The site on this bacterial globin mixes two kinds of chemistry. Aromatic and aliphatic side chains lie beside an arginine-rich stretch of helix and loop, so a binder must cover greasy surface while leaving the nearby charges with partners or with water.

The target sequence is: MVDLTEEQVYARVGEEGFARLVRAFYAQVPGDDILGPMYPPADLDGAEIRLRDFLVGRFGGPPRYVEQRGHPRLRMRHMPFAIDQRARDRWMVLMENALDEARLPHDVTALMREFLDGVATFMINRT

The starting design, a three-helix minibinder of 93 residues, is: GEFEKERARLVRGAIYLVAFVYVFLGLDSDFFDEENVPEPFRELHDSFIEEADEYLERARESKSIEETRRIIEELNAATKRFLRELADLGEAQ

Predicted starting complex, target first:
């Protein structure tokens, strides 16, 4: 089959595809016992927009996130949550559920899972 | 030239990986007052940002793709250490 690259995903699913995915992810967050407490209720809409804009730029769309938030000096303002392996694992569970619910083309879903698995391994690895 | 374009592409990829750390962990929220960040987290974050900026600057100035990739691997290692240290601080609370 055609080898889809990460840079081609935005052309395939557009703004609406990413919006569906990220909305499905954040719909789960308020009720989640691990991730829910990590997000101030007032920031949930903002968090959704930031994740959507990040993914859009990461997958070949307009680089809104980087242009608005800047490079590695992200504006961590406050109160880091207890960030541990359970939170990282739960994030992946909720994202897997969101991928299923977003009903993106199968090749897009597979490519995004592969990317997210790679990132999760990067995020969790201890040496 | 082709070298400078490929170098810029690699550096951009590294920037997105570091940015993903903040997006993934929710660390880029504008809601919280910086006065409420516990000192150990602030110190760890400030140290990591300074280190990451230095690696990115070195990568932008590198003179071969092999050198660019090597510097990015060092940045990736530093990013993993930052994540581990964040997790350790969170467990200690």
């Amino acid at each position: 089959m055609v080898d889809l690259t990460e840079e081609q995903v935005y052309a395939r699913v557009g703004e609406e595809g990413f919006a569906r995915l990220v909305r499905a992810f954040y719909a789960q967050v308020p009720g989640d016992d691990i991730l829910g407490p990590m997000y101030p209720p007032a920031d949930l809409d903002g968090a959704e927009i930031r994740l959507r804009d990040f993914l859009v730029g990461r997958f070949g769309g307009p680089p809104r996130y980087v242009e608005q938030r800047g490079h590695p000096r992200l504006r961590m303002r406050h109160m880091p949550f207890a960030i541990d392996q359970r939170a990282r694992d739960r994030w992946m569970v909720l994202m897997e559920n969101a991928l299923d619910e977003a009903r993106l083309p199968h090749d897009v879903t597979a490519l995004m899972r592969e990317f997210l698995d790679g990132v999760a391994t990067f995020m969790i690895n201890r040496t | 030239g082709e070298f400078e374009k490929e170098r810029a592409r690699l550096v951009r990829g590294a920037i997105y990986l570091v940015a993903f750390v903040y997006v993934f962990l929710g660390l880029d929220s504008d809601f919280f007052d910086e006065e409420n960040v516990p000192e150990p987290f602030r110190e760890l974050h400030d140290s990591f940002i300074e280190e990451a900026d230095e690696y990115l600057e070195r990568a932008r100035e590198s003179k071969s793709i092999e050198e660019t990739r090597r510097i990015i691997e060092e940045l990736n290692a530093a990013t993993k250490r930052f994540l581990r240290e964040l997790a350790d601080l969170g467990e200690a609370q």

All structures here are computed models, and all binding outcomes are predictions drawn from them rather than measurements. Each round alters the best design so far, called the baseline, and is judged against it.

Round 1 makes V18R+V21W+D53F. Provided these changes are present, the binder's hold is predicted to tighten. In helix 1, V21 meets target M123, whereas the larger W21 also covers V119 and F122. R18 only grazes target P72, against which valine rested. In helix 2, F53 trades a salt bridge with target R73 for contact with H71. Added hydrophobic burial may help, but no single change can take the credit. All three enter the baseline.

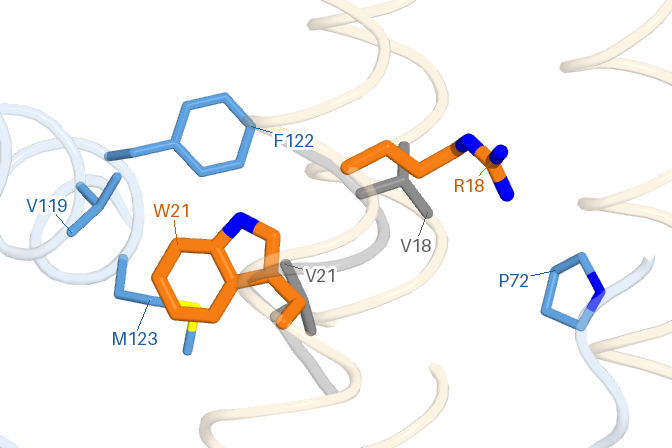
V21W and V18R are shown with target P72, V119, F122 and M123, with old side chains gray, new ones orange and target residues blue. Only one of the repeated predictions is pictured each time, with dashes for its possible hydrogen bonds; the text counts only contacts that most of the models share.

The short version for round 2, G26N: better predicted binding. In the loop after helix 1, glycine merely brushes target R75. Asparagine lies against target Y39, hydrogen bonds to D43 and R50, and makes a backbone hydrogen bond to H78 as the binder shifts. An amide both donates and accepts hydrogen bonds, which plausibly suits a spot between opposite charges. N26 is kept.

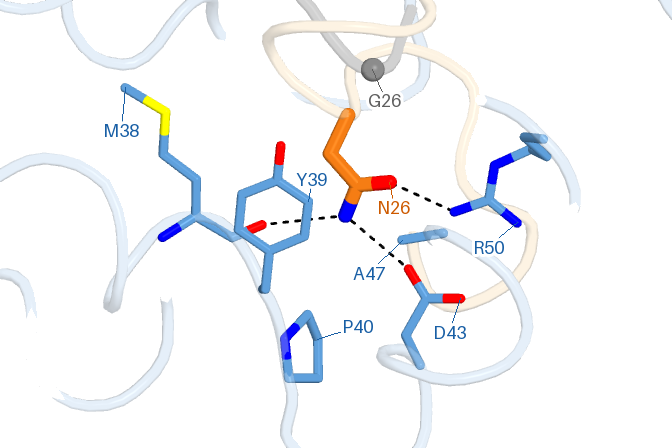
G26N is shown with target Y39, D43 and R50.

If A52R is introduced, as in round 3, binding is expected to weaken. This helix 2 position is peripheral: alanine skims target H71, and arginine skims P72. The binder shifts, however, and its N26 loses the bond to target H78 while its Y22 leaves L74 and R75 for P72. The contacts offer no clear cause, and the baseline stands.

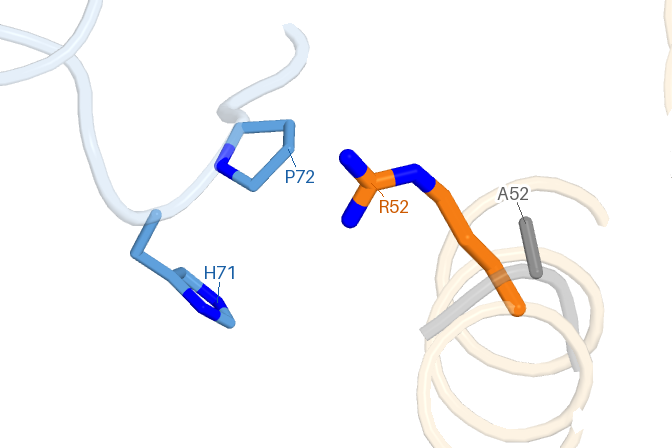
A52R is shown with target H71 and P72.

For the V37Y variant of round 4, predicted binding deteriorates sharply. The loop valine rests on target M76, R77 and H78. Tyrosine leaves M76 and reaches M79 and P80, while binder E34 loses target R77. The ring touches more of the target but may be too bulky to leave the loop well seated. Valine stays.

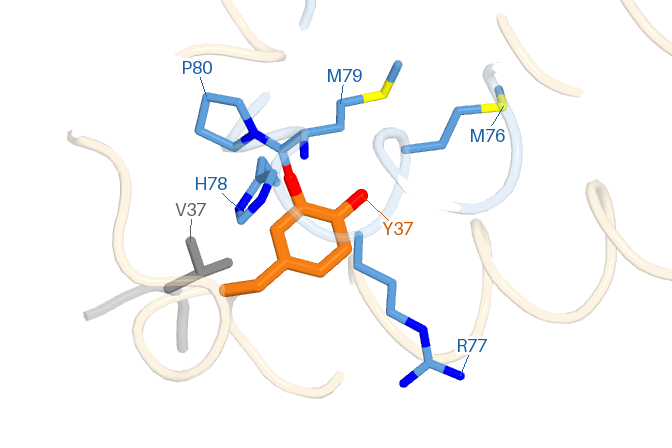
V37Y is shown with target M76 through P80.

With F31E applied in round 5, modeled binding is reduced. Both side chains sit in the binder's loop against target A42 and D43, but glutamate puts a negative charge beside that aspartate. Repulsion and the loss of a flat nonpolar face are likely costs, and the change is dropped.

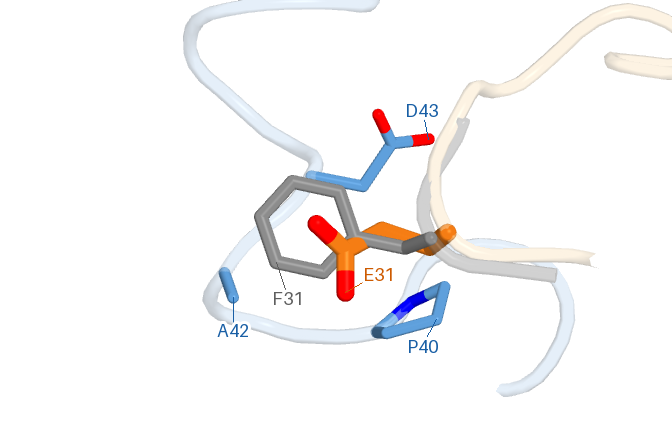
F31E is shown with target P40, A42 and D43.

In round 6, the sequence containing Y22F is predicted to bind far more loosely. Without its hydroxyl, this helix 1 ring moves from target L74 and R75 to P72 and R73, and binder V37 loses target M76. No hydrogen bond from the hydroxyl is evident, so the contacts do not explain the size of the loss. Tyrosine remains.

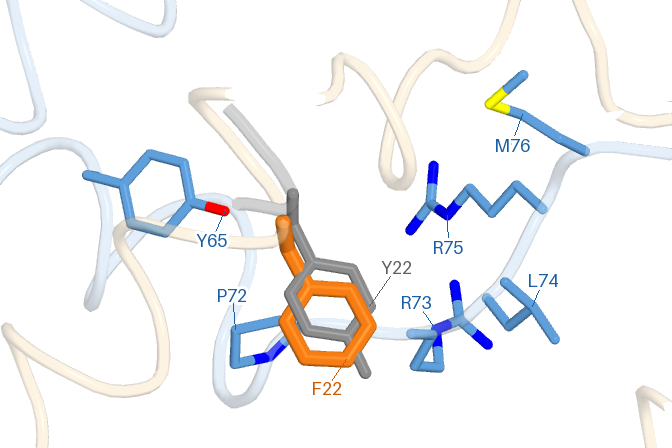
Y22F is shown with target Y65 and P72 through M76.

Round 7 combines W21V+D30E+A52R. Provided all three are present, the computed hold tightens greatly. The restored V21 keeps target M123, by now tryptophan's only firm partner. In the loop, E30 gives up aspartate's salt bridges to target R69 and R77, and in helix 2, R52 grazes target P72. The binder shifts, bringing its L25 onto target M123 and its L27 onto L74. These contacts do not readily account for so large a gain. Since A52R alone was unfavorable, its effect may depend on its companions or be outweighed by them. The trio is carried forward.

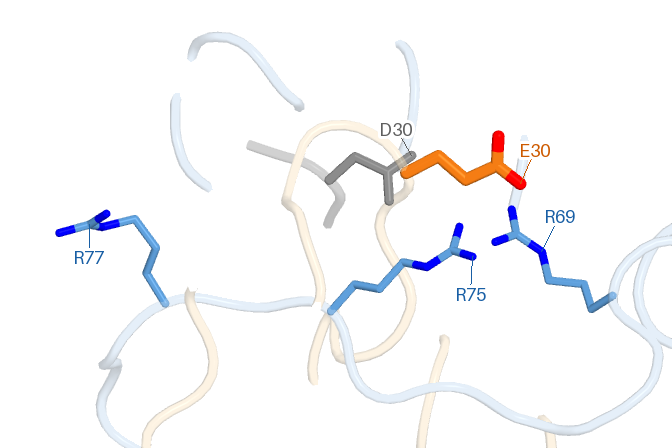
D30E is shown with target R69, R75 and R77.

The short version for round 8, N26F+L83K+E91I: much worse predicted binding. The variant cannot be placed reliably on the target, so only the old contacts offer clues. N26 hydrogen bonds to target D43 and R50. In helix 3, L83 covers target F122 and M123, and E91 pairs with target R126. Each change swaps polar for nonpolar character or the reverse, so any could be responsible. None is kept.

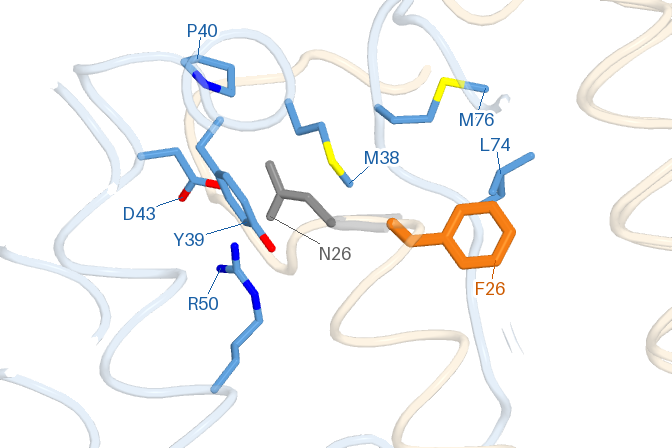
N26F is laid onto the earlier design's pose, near target Y39, D43 and R50.

If N26G+F32D+L83M is introduced, as in round 9, binding is expected to weaken. G26 makes a backbone hydrogen bond with target R77 but forfeits the bonds to D43 and R50. Loop residue F32 spreads over target P40 and R75 through R77, whereas D32 finds no lasting partner. M83 retains target F122 and M123 but loses the backbone bond to N125. The costs cannot be separated, and the baseline stands.

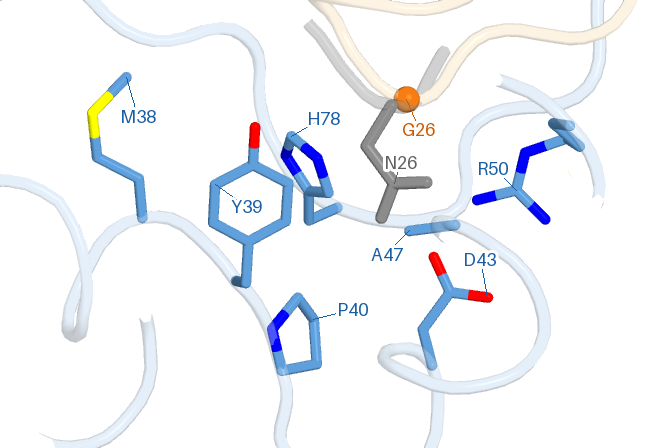
N26G is shown with target Y39, D43, R50 and H78.

For the N36Q+I49M+L83Y variant of round 10, predicted binding deteriorates severely. Loop position 36 loses only a faint contact with target M76, and position 49 in helix 2 stays on target P72. Y83, however, abandons target F122, M123 and N125 for I83. That makes the bulky tyrosine the likeliest cause, though it is not tested alone. The set is discarded.

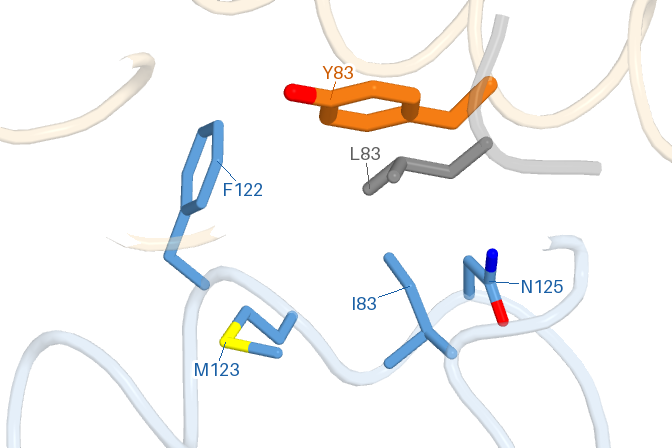
L83Y is shown with target I83, F122, M123 and N125.

With Y22F+E30A+D88E applied in round 11, modeled binding is greatly reduced. F22 stays on target P72, and position 30 remains in loose contact. In helix 3, lengthening D88 to glutamate preserves the charge but loses the salt bridge with target R126. Both this loss and Y22F, already costly alone, may contribute. The baseline is unchanged.

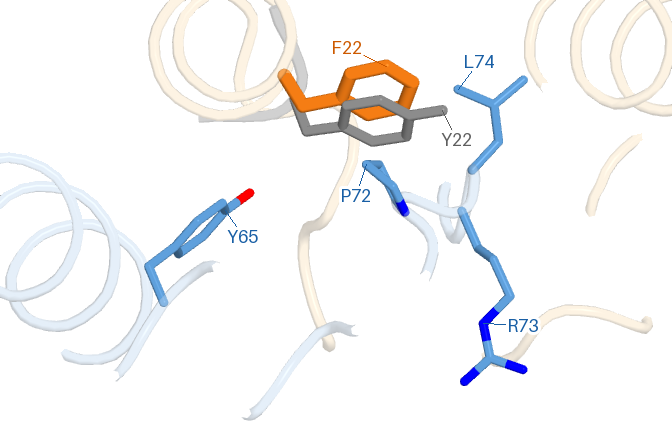
Y22F is shown with target Y65, P72, R73 and L74.

In round 12, the sequence containing Y16L is predicted to bind much more loosely. In helix 1, Y16 lies across target F54, G57, R58 and V66 and hydrogen bonds to the G57 backbone. Leucine reaches only F54 and R58 and has no hydroxyl to offer. Hydrophobicity alone appears insufficient here, and tyrosine stays.

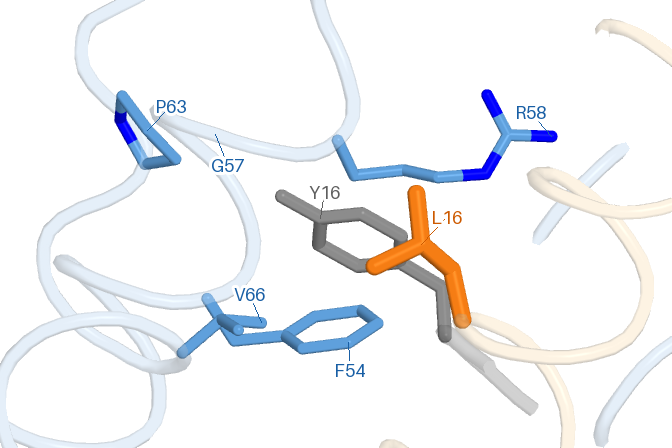
Y16L is shown with target F54, G57, R58 and V66.

Round 13 makes H45K. Provided this change is present, the computed hold loosens markedly. The helix 2 histidine rests against target R73 and L74. Lysine keeps only L74, and binder E34 loses its salt bridge with R73. A full positive charge is probably unwelcome beside this arginine, and the change is dropped.

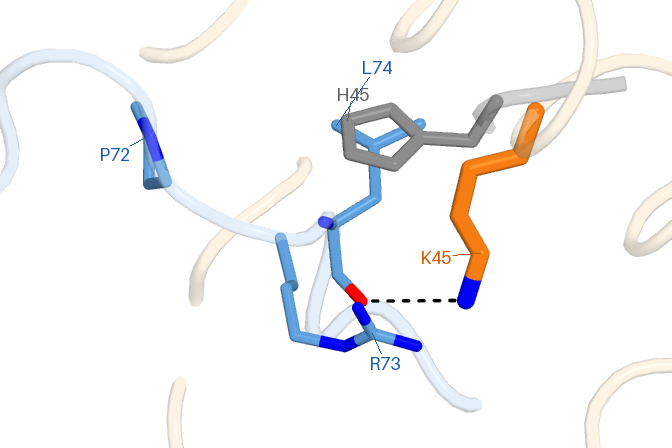
H45K is shown with target P72, R73 and L74.

The short version for round 14, F53D: better predicted binding. F53 no longer has a stable partner on the target. The restored aspartate lightly touches target H71, and neighboring binder R52 settles onto target P72. Replacing an idle hydrophobic ring with an acid plausibly suits this positively charged region, although the original salt bridge to target R73 does not return. D53 enters the baseline.

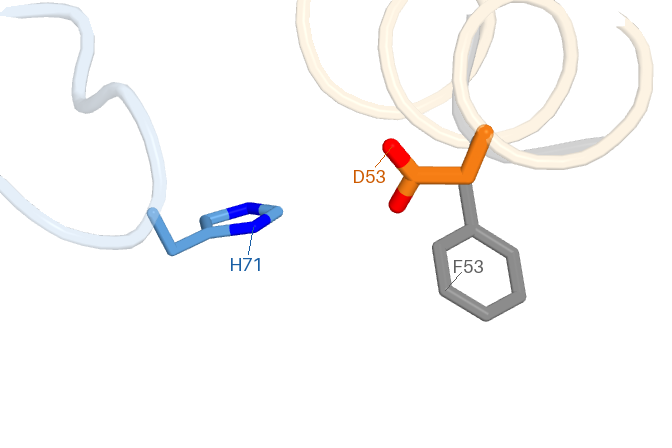
F53D is shown with target H71.

If D28W is introduced, as in round 15, binding is expected to weaken. The loop aspartate hydrogen bonds to target Y65 and forms a salt bridge with R69. Tryptophan leans on target R50, R69 and R75 without those bonds, and binder S29 loses its bond to target D43. Packing apparently cannot replace the polar network, so aspartate stays.

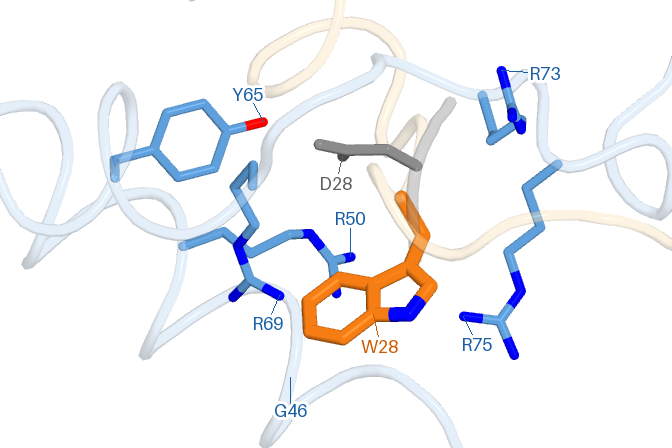
D28W is shown with target R50, Y65, R69 and R75.

For the S29Y+F32Y+L83N variant of round 16, predicted binding deteriorates steeply. In the loop, Y29 gives up serine's bond to target D43 and lies on E67 and P72, while Y32 leaves target P40, R75 and M76 and only grazes R73. N83 hydrogen bonds to target N125 and the M123 backbone but no longer covers F122. A displaced loop and lost hydrophobic packing could both matter. None of the changes is kept.

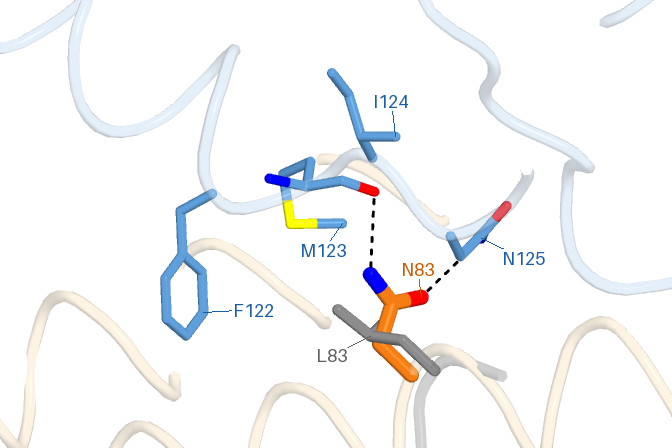
L83N is shown with target F122 through N125.

With L25P applied in round 17, modeled binding is reduced. At the end of helix 1, leucine touches target I83 and M123, whereas proline retains only M123. Proline also lacks a backbone NH and may distort the last helical turn. Leucine remains.

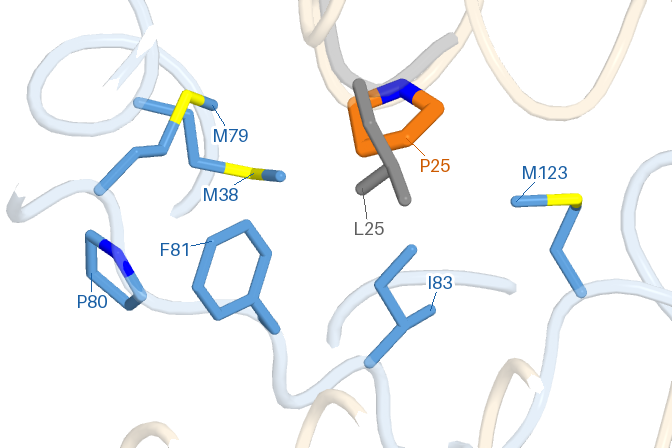
L25P is shown with target F81, I83 and M123.

The best design is the baseline from round 14. It differs from the start by V18R+G26N+D30E+A52R and is predicted to bind far better, with a confidently modeled interface.

Its sequence is: GEFEKERARLVRGAIYLRAFVYVFLNLDSEFFDEENVPEPFRELHDSFIEERDEYLERARESKSIEETRRIIEELNAATKRFLRELADLGEAQ

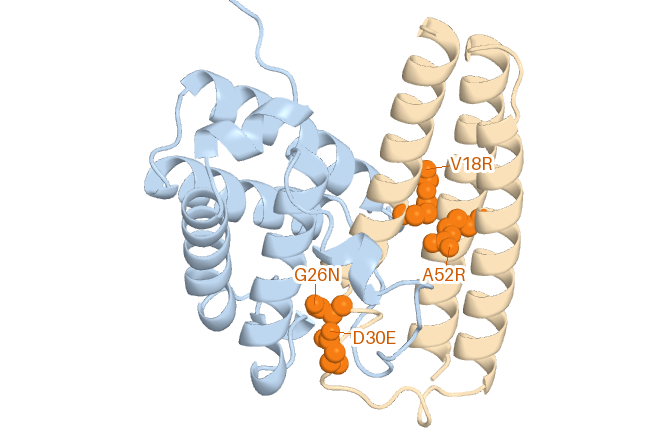
The final complex is shown with the target pale blue, the binder pale orange and the side chains that differ from the start as orange spheres.

The predictions favor a hydrophobic helix 1 face, with binder F20, V23, F24 and L25 covering target L51, F54, I83, W91 and M123. Valine suffices at binder position 21, while tyrosine is strongly preferred over leucine at 16 and over phenylalanine at 22. In helix 3, binder L83 covers target F122 and M123, and binder D88 and E91 pair with target R126, although these positions are tested only in combinations.

Along the target's polar surface, the predictions favor a binder with an amide at 26, a small acid at 28, phenylalanine at 31 and probably 32, a compact valine at 37, histidine at 45 and aspartate at 53. They disfavor an acid at 31 beside target D43, lysine at 45 beside target R73, proline at the end of helix 1, and large rings in place of the small loop residues at 28 and 37.